Variants of a minibinder against dTDP-glucose 4,6-dehydratase

The target is bacterial dTDP-glucose 4,6-dehydratase, an enzyme of deoxy sugar biosynthesis.

Target sequence: MKNSTSLVLIGGFGFVGRNILDVIAQDDQFDGLEPMVIDDLSNAVPGHEALDLPSFAGGYEDAGAIEFLKAQKSEDNGRVFVFLAGETRVAESKDRPLDFIDANIANPSKFVMEAVQPGDHFILISTAGALFDGTFEVRTSSAYCPKNFYGATKAAEEMILEKLVELRGGSFSVIRMTNVYGRFSDKKKSAIHAFTRAIVEGGEVFINGDGEQSRDFIYAGDIGRGIAMQAKRVRDGEAYDRVNMLGAGVSTTLMDVVGAIEAASGDKLNYTKIPAEDLLKTEPRDVIASAEDVKVLLGDQITDFADGIRETYTYYSR

The site is an exposed strand edge beside a helix and several loops. A 66-residue minibinder pairs its second strand with this edge and rests its two helices on the surrounding surface.

Starting binder sequence: PIVYLNPDKLSDEEIREILREAVQEFVDTGEDVIVIIVKGTKLNDEEYQEAVEVARQALKQLLAER

Predicted complex (target, then binder):
Amino acid sequence: MKNSTSLVLIGGFGFVGRNILDVIAQDDQFDGLEPMVIDDLSNAVPGHEALDLPSFAGGYEDAGAIEFLKAQKSEDNGRVFVFLAGETRVAESKDRPLDFIDANIANPSKFVMEAVQPGDHFILISTAGALFDGTFEVRTSSAYCPKNFYGATKAAEEMILEKLVELRGGSFSVIRMTNVYGRFSDKKKSAIHAFTRAIVEGGEVFINGDGEQSRDFIYAGDIGRGIAMQAKRVRDGEAYDRVNMLGAGVSTTLMDVVGAIEAASGDKLNYTKIPAEDLLKTEPRDVIASAEDVKVLLGDQITDFADGIRETYTYYSR
Amino acid sequence: PIVYLNPDKLSDEEIREILREAVQEFVDTGEDVIVIIVKGTKLNDEEYQEAVEVARQALKQLLAER
Repeated sequence: MKNSTSLVLIGGFGFVGRNILDVIAQDDQFDGLEPMVIDDLSNAVPGHEALDLPSFAGGYEDAGAIEFLKAQKSEDNGRVFVFLAGETRVAESKDRPLDFIDANIANPSKFVMEAVQPGDHFILISTAGALFDGTFEVRTSSAYCPKNFYGATKAAEEMILEKLVELRGGSFSVIRMTNVYGRFSDKKKSAIHAFTRAIVEGGEVFINGDGEQSRDFIYAGDIGRGIAMQAKRVRDGEAYDRVNMLGAGVSTTLMDVVGAIEAASGDKLNYTKIPAEDLLKTEPRDVIASAEDVKVLLGDQITDFADGIRETYTYYSR
Repeated sequence: PIVYLNPDKLSDEEIREILREAVQEFVDTGEDVIVIIVKGTKLNDEEYQEAVEVARQALKQLLAER
């Protein structure tokens, strides 16, 4: 029996959403996942207009989003939502705390109450680092201990949305992600993407500190595949975990990133390190995802960092 | 933050204001990097390198003022 399941991507034309769409289009194991998109286009990646799929150009908070979902209803009541929207910048959460409550808690809660129906599954996309106490290796079993306001809103979002989805007769899961890099990152300004633009366009980089700060960087294609795999398991009635982790499971320094980008391009990056006494402190070593936990969705098929950087460089060079 | 500067279209005062906003964003967010990309359709290689150096020195001065 063929299982055909609507896959509702909230924010589906952005960085992560475009990687989900790309993976589903190219890998026949995901046949039967039928994507549709709700996106206000504020961070949409160029070229989304050429995608031939049902979409609503507006915010998920808009009444038109609910009307769109009703108009797209199918005979299969088991839709899968992937919720990609929210505020993510940690420093801004201190300046605009009520905006973060609205974006990460209140608005998503209203959407769940209006949109989710019995038999639906709701996948919340969340964070791996901000939820916890700063222990270097984070696990799906790690207890909440957020140390900043952003983390507190994401922890609340995970707990609240689970209960609201259940109240609506649906099922819930969460996928926590480390730092994503890769293709479709046109709107991203984080270090990997900034370095890549600098080497492609001939820019100069000023690094905050000695470049030995480190992060867990996961390739966006792996993120897209991991999210698609969770949706596939729900579609197929297979066992799935309620709490999931997507990350590379390794710590990578900014100087490692420089080396990888130089290798991919064959050029040298122009950079200057800003002396420590002149700087605001950055996170010296971000958390990594447990490799064991990541294997649940990705198996052994995590993109090698050099390969992921080469793909990113190729994307920026097109 | 990523800063695009075009000396063909911007005065020195406009460039400085753009850099000041970028430095403020960098300080406020704690980002790992600032990137400066100089654009100009009429610049030869020497003119381009001079424009990058001017922007580099202005950025370093503005960072030191913080």

All structures and binding effects here are computed rather than measured. Every mutation is in the binder, and residues numbered above 66 belong to the target.

Trial 1. Ile2, in the binder's first strand, rests against target Lys189, Ala194 and Arg197, while Lys60 in the second helix has no stable contact. What do p.Ile2Asp and p.Lys60Tyr do?

Result: Predicted binding is reduced, and the start remains the best design so far. The binder sits differently, with Asp2 hydrogen bonding to the Ala191 backbone and Tyr60 grazing Glu277 and Leu280. Losing nonpolar packing at position 2 may be costly, but either mutation could be responsible.

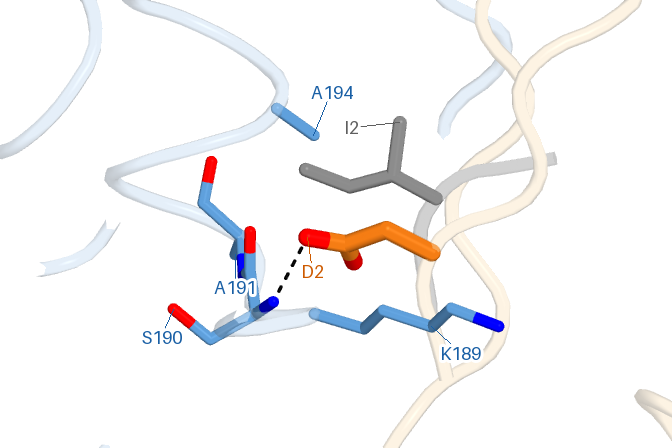
The p.Ile2Asp site, with the old binder overlaid on the new pose, the old side chain gray, the new orange, and target Lys189, Ser190, Ala191 and Ala194 blue. In every panel, a dashed line is a polar contact in that particular model; the text goes by what most predictions agree on, which may be fewer bonds.

Trial 2. Val27 in the first helix contacts target Leu280, and Arg56 in the second lies against Phe206. What follows from p.Val27Leu with p.Arg56Lys?

Result: Predicted binding is essentially unchanged, and neither is kept. The binder shifts and Leu27 loses steady contact, while Lys56 still meets Phe206, probably because lysine also has a long aliphatic stem.

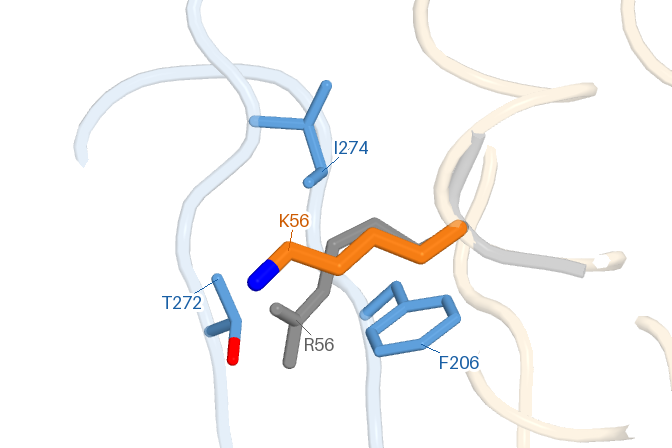
The p.Arg56Lys site near target Phe206, Thr272 and Ile274, with the old binder overlaid on the new pose.

Trial 3. Gly30, in a binder loop, just reaches target Thr282. Does p.Gly30Ser matter?

Result: Predicted binding stays about the same, so glycine remains. Ser30 hydrogen bonds to the Lys281 backbone, perhaps merely replacing a bond to water.

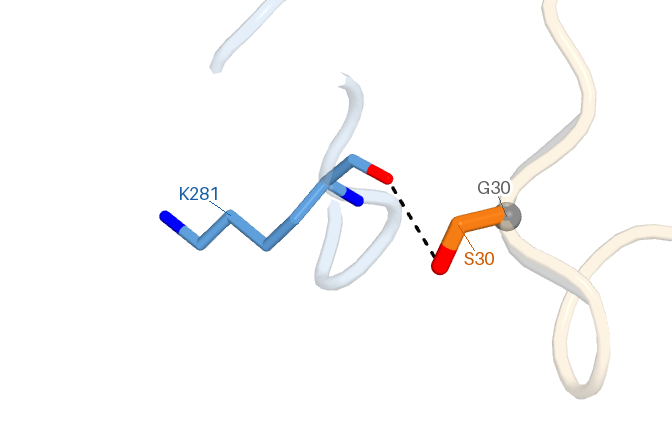
The p.Gly30Ser site beside target Lys281.

Trial 4. Phe26 in the first helix leans on target Asn208. How does p.Phe26Leu fare?

Result: Predicted binding is about unchanged, and the mutation is set aside. Leucine also contacts Asn208, suggesting that the ring is dispensable.

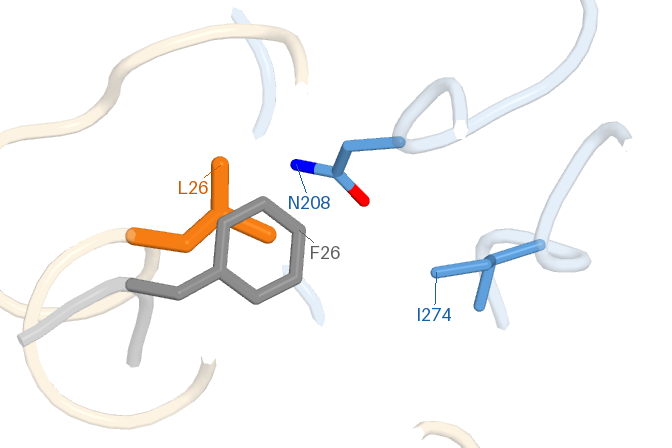
The p.Phe26Leu site with target Asn208 and Ile274.

Trial 5. Val27 contacts target Leu280, while Ile36 in the second strand pairs its backbone with Glu204 and touches Phe206. What happens with p.Val27Ile and p.Ile36Leu?

Result: Predicted binding is greatly improved, making this the best design so far. The binder shifts, and Ile27 has no lasting contact. Leu36 now nestles against Ala194, Arg197, Ala198 and Gly203, while Ile37 takes over the pairing with Glu204. The strand appears to slip by one residue, letting leucine cover a largely nonpolar patch on the target helix. That may explain the gain, although neither mutation is tested alone.

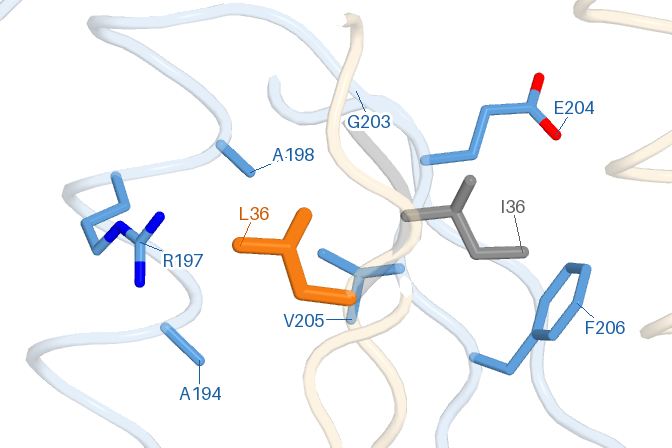
The p.Ile36Leu site among target Ala194, Arg197, Ala198, Glu204 and Phe206.

Trial 6. Glu25 in the first helix forms a salt bridge with target Arg89 and touches Ala91; Leu63 in the second brushes Asn208 and Ile274. What do p.Glu25Lys and p.Leu63Val bring?

Result: Predicted binding is greatly reduced, and both are dropped. Lys25 only grazes Glu92, and Val63 contacts Asp278 and Leu279. Replacing the partner of Arg89 with a positive charge is a plausible cause, though valine, a poor helix former, may contribute.

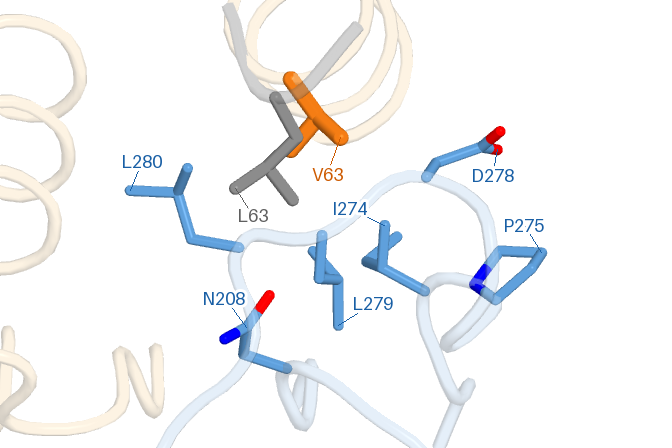
The p.Leu63Val site with target Asn208, Ile274, Asp278 and Leu279.

Trial 7. Loop residue Asp32 touches target Asn208 and hydrogen bonds to Gln213; Ile37 pairs with the Glu204 backbone and contacts Phe206. How do p.Asp32Glu and p.Ile37Val fare?

Result: The pair greatly reduces predicted binding and is discarded. Glu32 gains a salt bridge with Arg215 and backbone pairing with Asn208, but Val37 trades both former contacts for Gly203. The binder shifts, and several contacts resemble those of the start, suggesting a slide back toward that less favorable strand alignment.

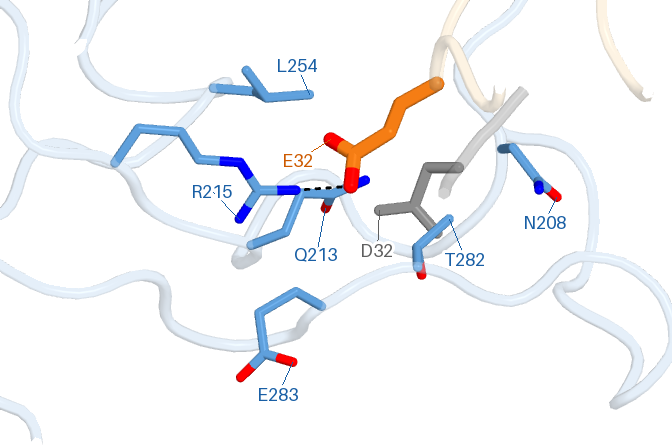
The p.Asp32Glu site with target Asn208, Gln213, Arg215 and Leu254.

Trial 8. Leu36 sits against target Ala194, Arg197, Ala198 and Gly203, and Gln49 in the second helix skims Glu204. What comes of p.Leu36Phe with p.Gln49Arg?

Result: Predicted binding is roughly unchanged, and neither is retained. Phe36 covers the same helix residues and reaches Val205, while Arg49 has no stable partner. The patch seems to accept a larger nonpolar group without rewarding it.

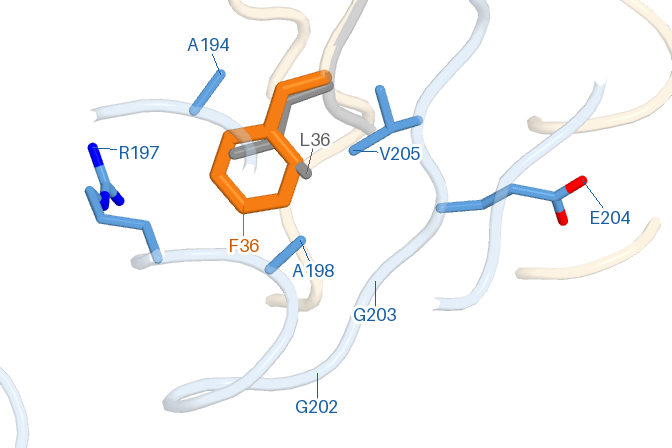
The p.Leu36Phe site with target Ala194, Arg197, Ala198 and Val205.

Trial 9. In the second helix, Lys60 lightly touches target Ile274, and Leu63 brushes Asn208 and Ile274. What is the effect of p.Lys60Glu with p.Leu63Phe?

Result: Predicted binding is improved, and both join the best design so far. Glu60 settles against Ile274, and Phe63 against Asn208, Ile274 and Ala276. Closer packing at this end of the helix probably helps, but the two contributions cannot be separated.

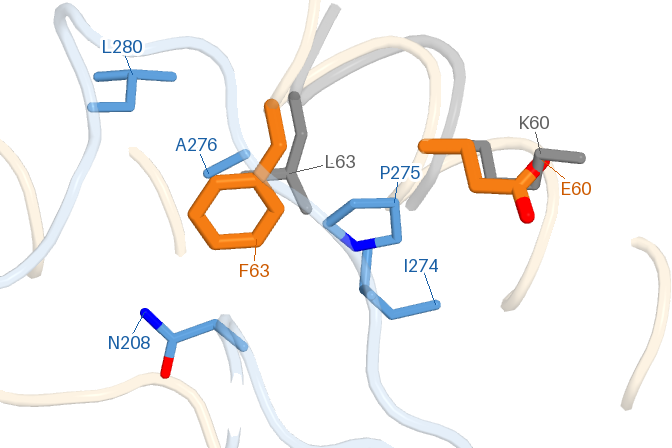
The p.Leu63Phe and p.Lys60Glu sites with target Asn208, Ile274 and Ala276.

Trial 10. Phe63 lies on target Asn208, Ile274 and Ala276. What does adding a hydroxyl through p.Phe63Tyr do?

Result: It leaves predicted binding about unchanged, so phenylalanine stays. Tyr63 keeps those contacts and adds Leu280, while Val33 loses its hydrogen bonding to Asn208. Either ring appears to suit this surface.

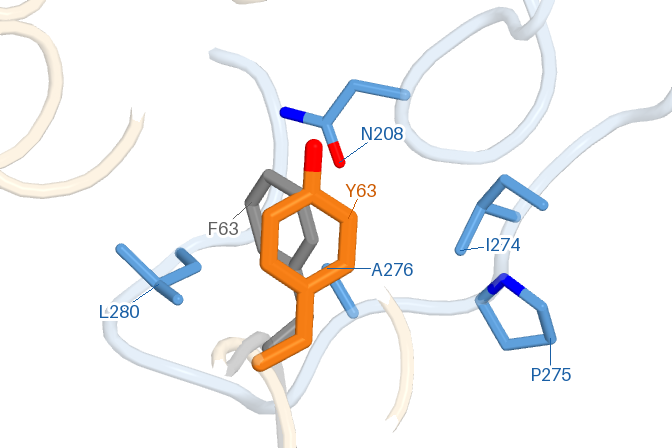
The p.Phe63Tyr site with target Asn208, Ile274, Ala276 and Leu280.

Trial 11. Ile34 in the second strand fits against target Phe195 and Ile207, and Glu60 against Ile274. What happens with p.Ile34Phe and p.Glu60Ile?

Result: Predicted binding is sharply reduced, and neither is kept. Phe34 meets Ala191 and Leu254 instead, Ile60 touches Pro275, and Val33 loses backbone pairing with Asn208. The ring may be too bulky to let the strands close, though the change at position 60 could also matter.

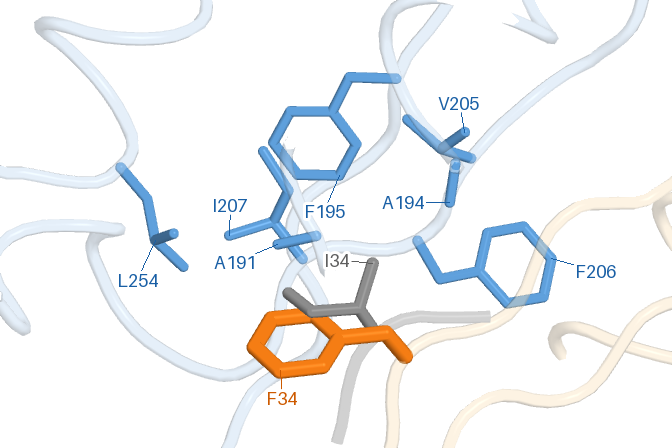
The p.Ile34Phe site with target Ala191, Phe195, Ile207 and Leu254.

Trial 12. Val38, in the loop after the second strand, makes glancing contact with target Arg197 and Gly202. How does p.Val38Glu fare?

Result: Predicted binding is improved, and this becomes the best design so far. Glu38 forms a salt bridge with Arg197, and binder Tyr4 gains packing and a hydrogen bond with His193. This single mutation accounts for the gain, most likely by giving the arginine an oppositely charged partner.

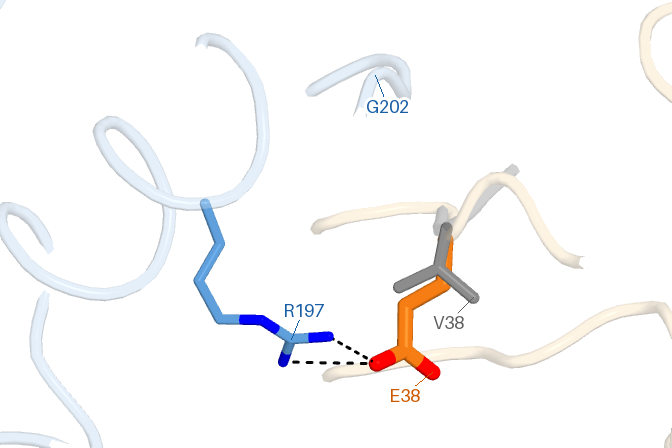
The p.Val38Glu site with target Arg197 and Gly202.

Trial 13. Phe26 now only grazes target Asn208 and Leu279, while Val33 in the second strand touches Asn208 and bonds to it through the backbone. What do p.Phe26Val and p.Val33Leu do?

Result: Predicted binding is effectively unchanged, and both are set aside. Val26 skims Asn208, and Leu33 preserves the contacts of valine, presumably because backbone bonds depend little on this side chain swap.

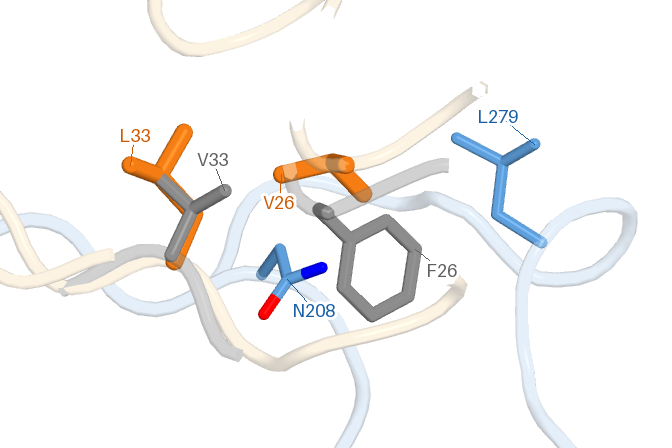
The p.Val33Leu and p.Phe26Val sites with target Asn208 and Leu279.

Trial 14. Ile34 now contacts target Ala191, Phe195 and Leu254, and Leu36 covers Ala194, Arg197, Ala198 and Gly203. What follows from p.Ile34Phe with p.Leu36Tyr?

Result: Predicted binding is greatly reduced, so both are dropped. Tyr36 packs broadly and hydrogen bonds to Glu201, but Phe34 retains only Leu254, and Val33 again loses backbone pairing with Asn208. The echo of trial 11 suggests crowding at position 34, although phenylalanine is never tried there alone.

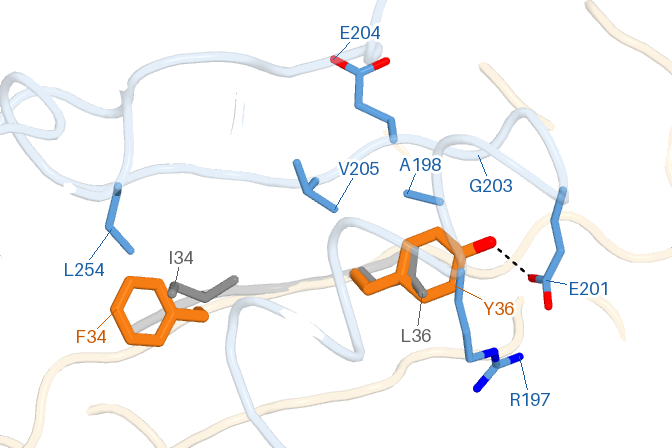
The p.Leu36Tyr and p.Ile34Phe sites with target Arg197, Ala198, Glu201 and Leu254.

Trial 15. Ile2 rests on target Lys189 and Ser190. Does shortening it through p.Ile2Val matter?

Result: Predicted binding is about unchanged, and isoleucine stays. Val2 keeps both contacts, so the extra carbon seems to add little.

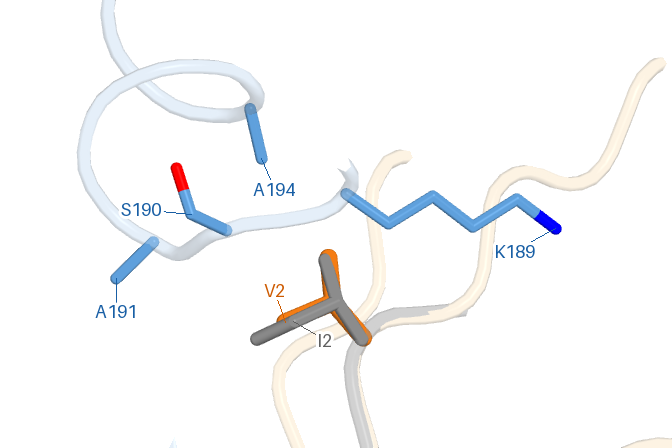
The p.Ile2Val site with target Lys189, Ser190, Ala191 and Ala194.

The best design overall comes from trial 12 and carries p.Val27Ile, p.Ile36Leu, p.Val38Glu, p.Lys60Glu and p.Leu63Phe. Its predicted binding is greatly improved over the start, and its interface is modelled with confidence.

Final binder sequence: PIVYLNPDKLSDEEIREILREAVQEFIDTGEDVIVLIEKGTKLNDEEYQEAVEVARQALEQLFAER

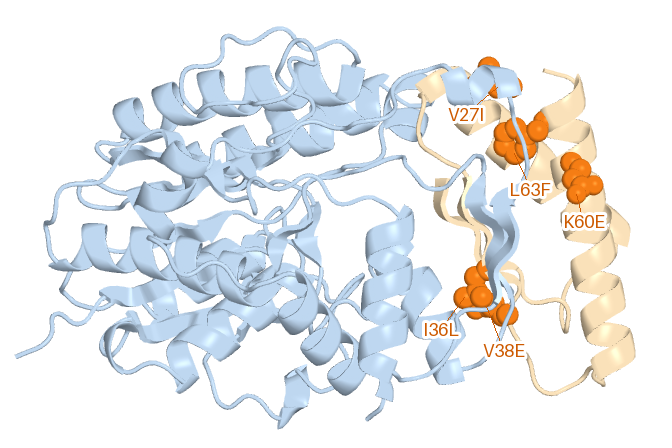
The whole final complex, with the target pale blue, the binder pale orange and side chains that differ from the start as orange spheres.

The predictions favor a binder strand whose positions 33, 35 and 37 pair with the backbones of target Asn208, Phe206 and Glu204. Between them, they favor isoleucine at 34, against Ala191, Phe195 and Leu254, and a nonpolar side chain such as leucine or phenylalanine at 36, against the target helix. Around this core, the favored design places Glu38 opposite Arg197, Glu25 opposite Arg89, and Glu31 and Asp32 opposite Arg215. Its second helix covers Phe206 and Ile274, with either phenylalanine or tyrosine suitable at 63.

On the evidence of paired mutations only, the predictions argue against phenylalanine at 34, lysine at 25 with valine at 63, glutamate at 32 with valine at 37, and aspartate at 2 with tyrosine at 60.